Q: What is the target, and how does the starting design sit on it? Here are the sequences.

Acetolactate synthase small subunit, the target: MTTKNTIAVLVNDHPGVLQRVSGLFGRRGFNIESITVGQSEEVGLSRMVIVTVGDENNLEQIEKQLYKLVDVIKVIDLSSKPMVARELAMIKVKAEPPQRPEIMGVVETFRAAVIDVGTTSLIVQVIGDTEKIDAMIELLKPYGIRELTRTGVTAMIRGNA

The starting minibinder, 75 residues long: DIEDELIELGTYAVKKLKKNKKTAEKLDKAYEEAMKELKELLKENPDDEKVQKLVFQLISIIQSLYKYYKEKLKN

Computed backbone of the complex, before any changes:
Amino acid sequence: MTTKNTIAVLVNDHPGVLQRVSGLFGRRGFNIESITVGQSEEVGLSRMVIVTVGDENNLEQIEKQLYKLVDVIKVIDLSSKPMVARELAMIKVKAEPPQRPEIMGVVETFRAAVIDVGTTSLIVQVIGDTEKIDAMIELLKPYGIRELTRTGVTAMIRGNA
Amino acid sequence: DIEDELIELGTYAVKKLKKNKKTAEKLDKAYEEAMKELKELLKENPDDEKVQKLVFQLISIIQSLYKYYKEKLKN
């Protein structure tokens, strides 16, 4: 049975650590849907949030193998508890003057934001869960998406845990 | 709040259209179901000007996506 899991990996911020962590998923045949990486609350440590899909029986093996990496300090299965999760996307859409009102309607209706106005384009920012971002992408496709960047999901466990 | 509900409804409608866009029959059915649900919101909130405006905007948005998918099926 395949499941979708969100895992936090706290690591020493040394060269090559991202490659070593991500390589374990590839070698085990896990699909990585997204990886976010950034500085943690402690200097010198980075936190990776990885969304992966695979056989639930193999997830425990990946966690065990992650702990064998010298730079891995802590692994948490965030999806085993209530969590908050968010993703940011920026979408550069073709927006000639006649099409701008329709695009602004989409932005307003879905509570997104225009963060740049070009002569023939708009950059739309959307923050939310993956379904909201996927919907915005689909709604903007008819106008022509020139560029899309999305961060992938970052997440943390709710409450004091 | 009503804006959060409408965003969720719109998000779901887009997901259903995308999932069913490969045949005219599935696409038309997904579109008709989405329109029925949106029109029901208009009936349930006849005097709420904010709901009326937001639902009409959402209807127009979903219609545009539906037309886009229908055109791609012709080719």
């Amino acid at each position: 049975m395949t499941t979708k899991n969100t895992i936090a990996v706290l690591v020493n911020d040394h060269p090559g650590v991202l490659q070593r962590v991500s390589g374990l998923f590839g070698r085990r045949g896990f699909n990585i849907e997204s990886i976010t990486v950034g500085q943690s609350e402690e200097v010198g440590l980075s936190r990776m949030v990885i969304v992966t899909v695979g056989d639930e029986n193999n997830l425990e093996q990946i966690e065990k193998q992650l702990y064998k990496l010298v730079d891995v300090i802590k692994v948490i299965d965030l999806s085993s508890k209530p969590m908050v999760a968010r993703e940011l996307a920026m979408i550069k859409v073709k927006a000639e003057p006649p099409q701008r009102p329709e695009i602004m309607g989409v932005v307003e209706t879905f509570r997104a934001a225009v963060i740049d106005v070009g002569t023939t384009s708009l950059i739309v920012q959307v923050i939310g869960d993956t379904e909201k971002i996927d919907a915005m992408i689909e709604l903007l496709k008819p106008y022509g998406i020139r560029e899309l960047t999305r961060t992938g999901v970052t997440a943390m466990i709710r409450g004091n845990a | 709040d009503i804006e959060d509900e409408l965003i969720e409804l719109g998000t779901y409608a887009v997901k259903k259209l995308k999932k069913n866009k490969k045949t005219a029959e599935k696409l038309d059915k997904a579109y008709e179901e989405a329109m029925k649900e949106l029109k029901e919101l208009l009936k349930e909130n006849p005097d709420d000007e904010k709901v009326q405006k937001l639902v009409f905007q959402l209807i127009s948005i979903i219609q545009s996506l539906y037309k886009y998918y229908k055109e791609k099926l012709k080719n």

A: All structures and changes in binding described here are computed, not measured. The binder uses its first and third helices, and the target residues it meets are all numbered above 100. On helix 1, I7, T11 and V14 lie across a surface that includes the target's F110, A135 and L139. Salt bridges flank them, from E3 and D4 to R111, K15 to E131, and K18 to E138.

On helix 3, L58 rests against the target's F110, I61 against V106, T109 and L139, L65 against L139, and Y68 against K141 and P142. Y69 forms a hydrogen bond with E138.

Q: What happens in the first step, V14L+K15Y?

A: It is predicted to be strongly deleterious. V14 sits against the target's A135, E138 and L139, and K15 pairs with E131, but the variant cannot be placed reliably. A longer leucine may crowd the site while tyrosine gives up a charge pair. The starting design remains the current lead.

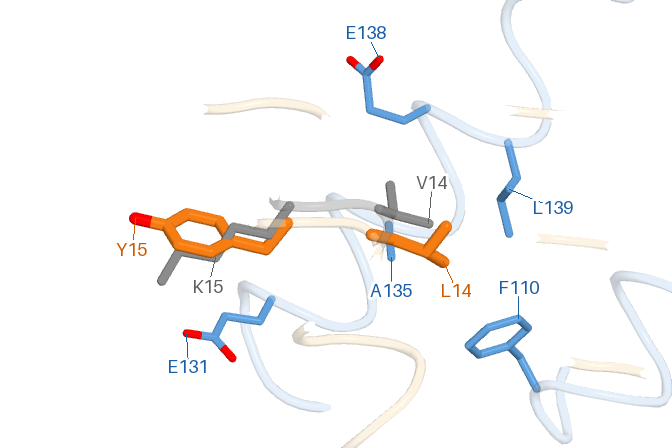
V14L+K15Y near target E131, A135, E138 and L139, with old side chains gray, new ones orange and target residues blue. Throughout, dashed lines are the polar contacts of just the one model drawn; the text follows the consensus of the predictions, so the two can differ.

Q: How about D1K+Y69I?

A: This pair is predicted to weaken binding. Isoleucine cannot replace the hydrogen bond from Y69 to the target's E138, and K1 loses the faint contact that D1 has with R111. Either loss could contribute.

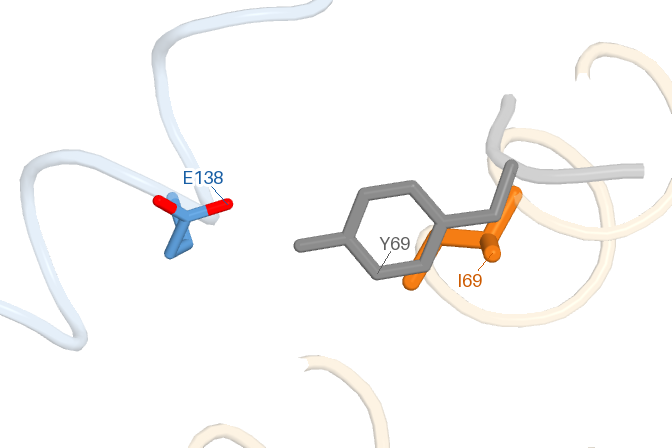
Y69I beside target E138.

Q: What does T11I+Q57R do?

A: It is predicted to boost binding, and both substitutions enter the current lead. I11 keeps threonine's contacts with the target's E131 and A135 and also reaches F110 and K132. Where Q57 only brushes E108 and T109, R57 forms a salt bridge with E108. Added nonpolar contact and charge pairing are both plausible reasons.

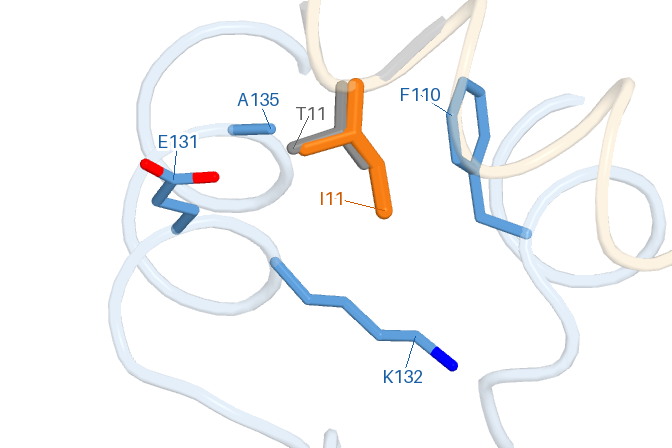
T11I among target F110, E131, K132 and A135.

Q: And I7Q+Y69K, on that new background?

A: The step is predicted to diminish binding. Q7 stays against the target's F110 and hydrogen-bonds to K132, but lacks isoleucine's contact with R111. K69 turns the hydrogen bond with E138 into a salt bridge. Binder L58 and I61 also lose some packing, so the new polar links may not repay the lost nonpolar contact.

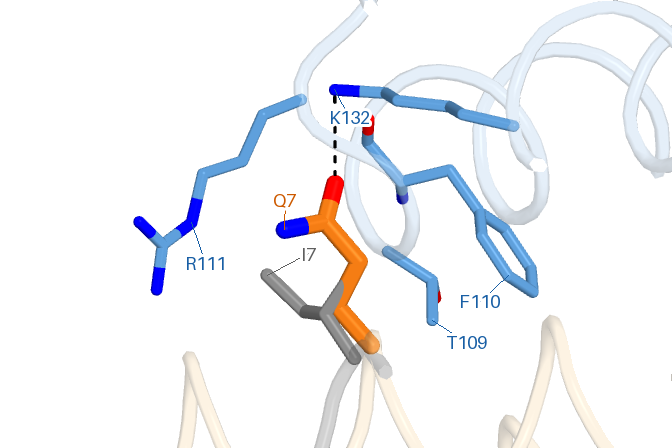
I7Q with target F110, R111 and K132.

Q: What comes of I11D+Y68Q?

A: It is predicted to weaken binding severely, and no dependable bound arrangement emerges. In the current lead, I11 lies against the target's F110, E131, K132 and A135, and Y68 against P142. Aspartate would put a negative charge near E131, while glutamine removes a ring from the proline. Both could be costly.

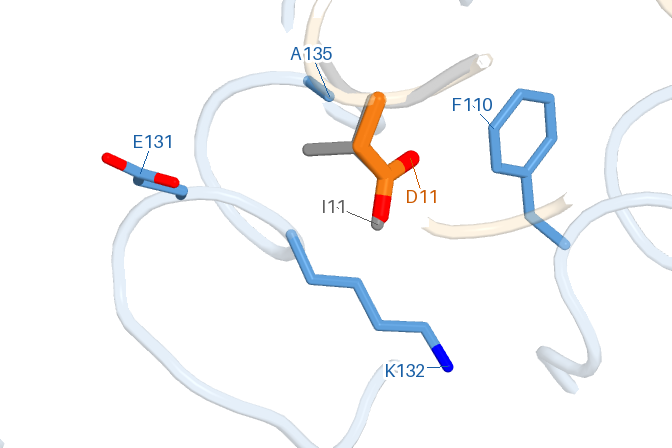
I11D laid onto the earlier design's pose, near target F110, E131, K132 and A135.

Q: How does I7M+L58F fare?

A: This step is predicted to be highly deleterious. M7 keeps the target's F110 but trades R111 for K132, and F58 touches T109 and F110 just as leucine does. Binder I61 loses contact with those same two residues. The new shapes may disturb the fit around F110, though the contacts hardly explain so large a drop.

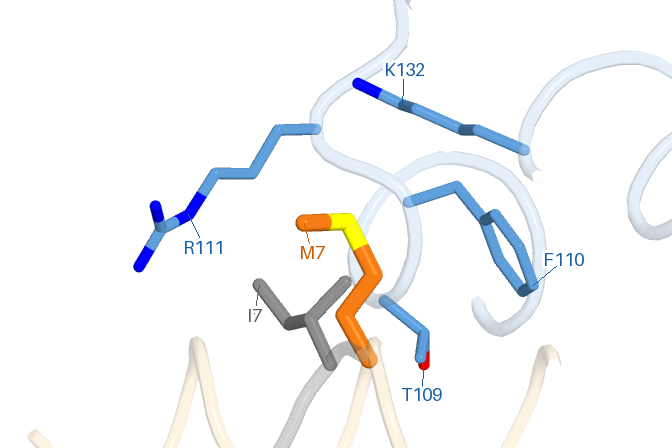
I7M near target T109, F110, R111 and K132.

Q: What about S60R+I61A?

A: It is predicted to strengthen binding, and it becomes the current lead. Position 60 has no lasting target contact either way. I61 lies against the target's V106, T109, F110 and L139, whereas alanine just grazes V106 and L139. Elsewhere, binder L6 gains T109, R57 gains G105 and L65 gains E138, while I11 loses F110 and L58 loses T109. Perhaps the smaller residue lets the helices settle differently, but neither substitution can be credited alone.

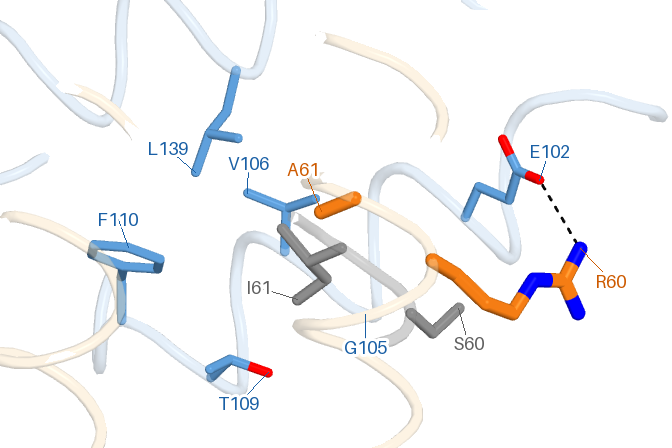
S60R+I61A with target V106, T109, F110 and L139.

Q: What is the effect of E25K+N75Q?

A: It is predicted to be neutral, so the current lead stands. Position 25 is on binder helix 2 and position 75 ends the chain. Neither engages the target before or after.

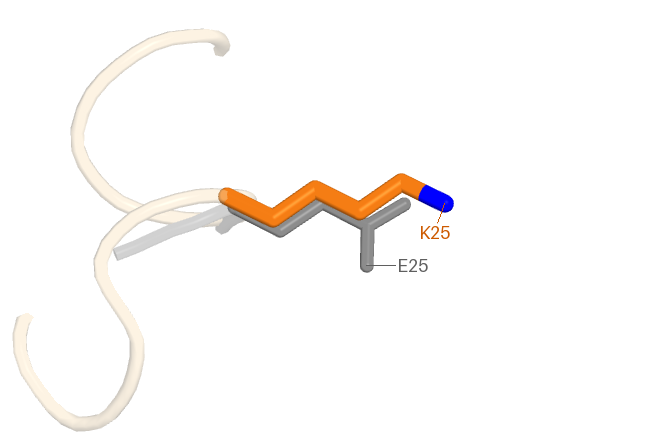
E25K, with no target residue close enough to draw.

Q: And S64E+Y69R?

A: Together they are predicted to diminish binding. S64 lightly touches the target's E102, P142 and Y143, and glutamate there brings a like charge close to E102. R69 replaces tyrosine's hydrogen bond with a salt bridge to E138, but sits near the positive K141. Repulsion at either site may outweigh the new pairing.

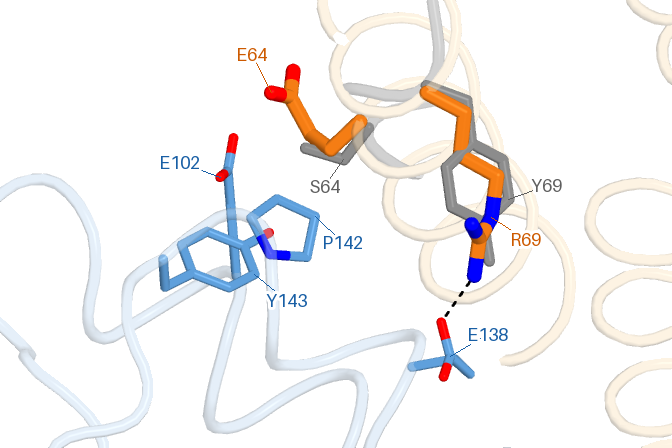
S64E+Y69R near target E102, E138, P142 and Y143.

Q: Where does D4M+L65I leave things?

A: The pair is predicted to weaken binding sharply. M4 lies against the target's R111 without aspartate's salt bridge. I65 retains E138 and L139 but no longer reaches P142, suggesting that isoleucine, which branches nearer the backbone, fits less well than leucine.

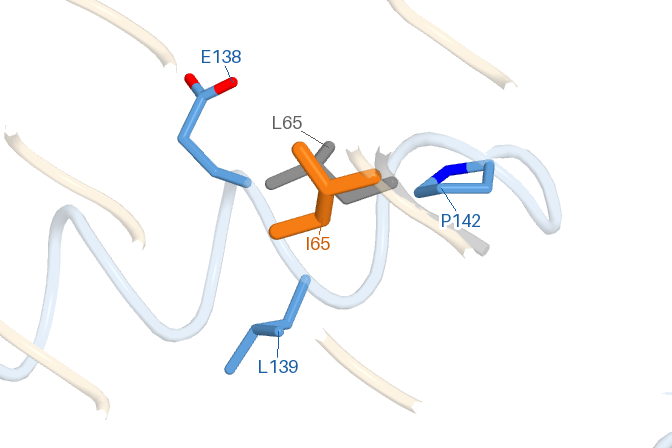
L65I beside target E138, L139 and P142.

Q: What happens with N45Y+K72E?

A: Binding is predicted to be essentially unchanged, and neither substitution is kept. Position 45, in a binder loop, and position 72, on helix 3, make no persistent target contact in either form.

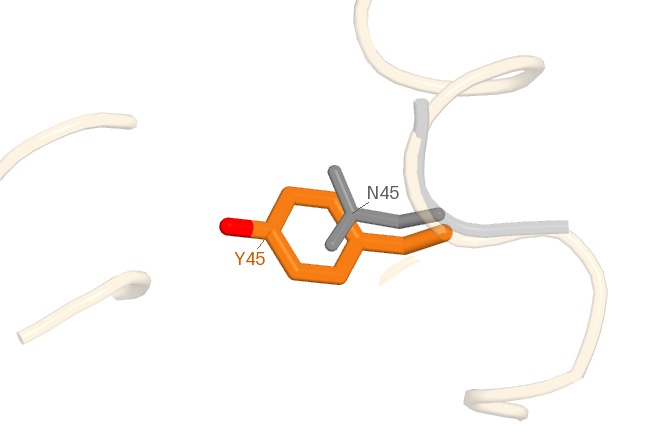
N45Y, with no target residue near enough to show.

Q: How about D1E+I7T?

A: That step is predicted to be deleterious. In the current lead, D1 forms a salt bridge with the target's R111, which E1 fails to keep. T7 still touches F110 and hydrogen-bonds to the backbone of T109, but gives up isoleucine's packing against R111. Binder R57 also loses its bridge to E108. The new hydrogen bond apparently cannot cover these losses.

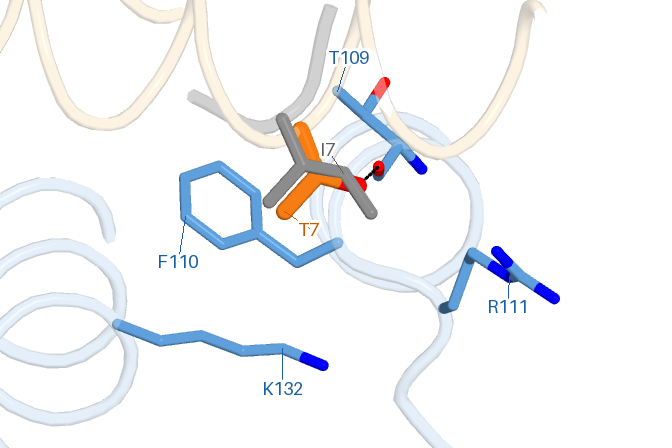
I7T with target T109, F110 and R111.

Q: What does E3S+S64R do?

A: It is predicted to be neutral. Unlike the lightly touching serine, R64 pairs with the target's E102, lies against P142 and Y143, and hydrogen-bonds to Y143. However, S3 loses glutamate's bridge to R111, and binder L58 leaves F110. Gains and losses may cancel, and the current lead stays.

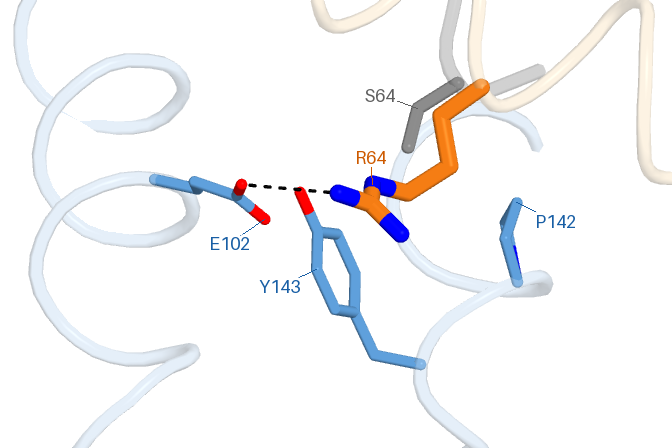
S64R among target E102, P142 and Y143.

Q: And E3G+L65F?

A: This combination is predicted to diminish binding greatly. Glycine drops the salt bridge to the target's R111 and may loosen helix 1. F65 touches E138, L139 and P142 as leucine does, so the contacts reveal no clear fault there, although the ring's bulk could strain the fit.

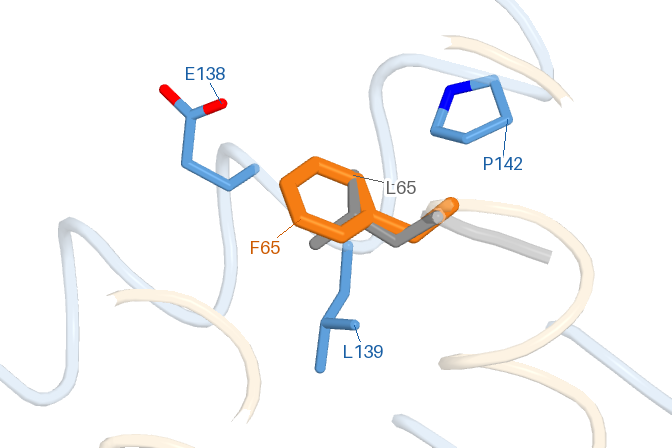
L65F beside target E138, L139 and P142.

Q: How does D4E+R60L turn out?

A: It is predicted to weaken binding. E4 preserves the salt bridge to the target's R111, and neither arginine nor leucine at position 60 holds a target contact. The contacts leave this result unexplained.

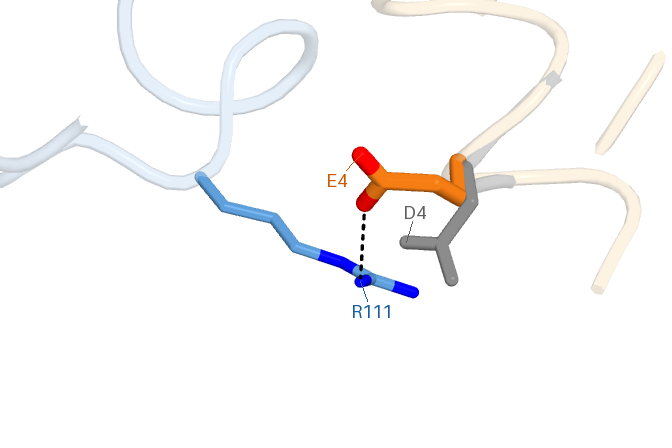
D4E next to target R111.

Q: What about A61L+I62V?

A: The step is predicted to be deleterious. L61 presses against the target's V106, which alanine only grazes, and V62 loses isoleucine's slight touch on L139. Binder L6 parts from T109 and L65 from P142, consistent with a larger residue at 61 shifting how the helices sit.

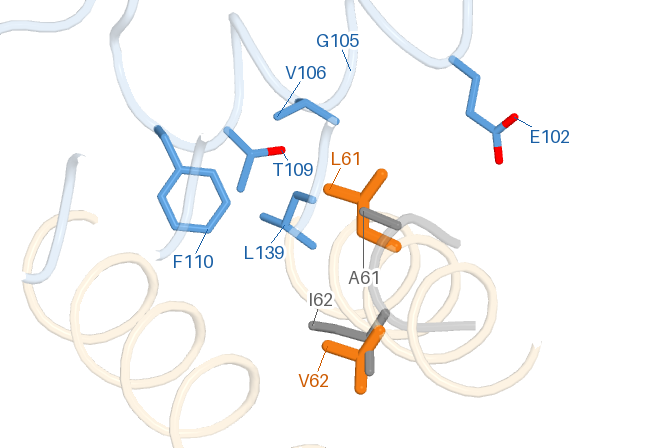
A61L+I62V near target V106, T109 and L139.

Q: Which design comes out best overall?

A: The one carrying T11I+Q57R+S60R+I61A. It is predicted to bind more strongly than the start, and its interface is modelled with confidence.

Its sequence: DIEDELIELGIYAVKKLKKNKKTAEKLDKAYEEAMKELKELLKENPDDEKVQKLVFRLIRAIQSLYKYYKEKLKN

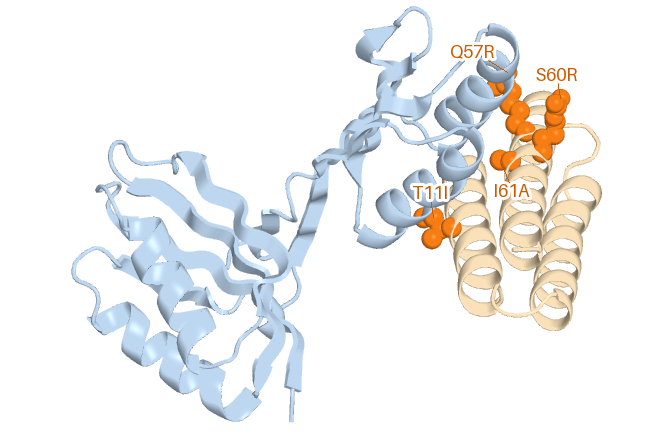
The final complex, with the target pale blue, the binder pale orange and side chains that differ from the start as orange spheres.

Q: So what does this target want from a binder?

A: The predictions favor closely fitted nonpolar side chains across the target's F110, A135, L139 and P142. On the binder, that means isoleucine at 7 and 11, valine at 14, leucine at 58 and 65, and tyrosine at 68, with a small alanine at 61 alongside R60. Around this core they favor complementary polar groups: acidic residues at 1, 3 and 4 for the target's R111, K15 for E131, K18 and Y69 for E138, and R57 for E108.

Because the substitutions come in pairs, lessons about single positions remain inferences. With that caution, the predictions argue against replacing binder I7, L65 or Y69, adding bulk at 14, 58 or 61, and placing acidic side chains at 11 or 64, near the target's E131 and E102.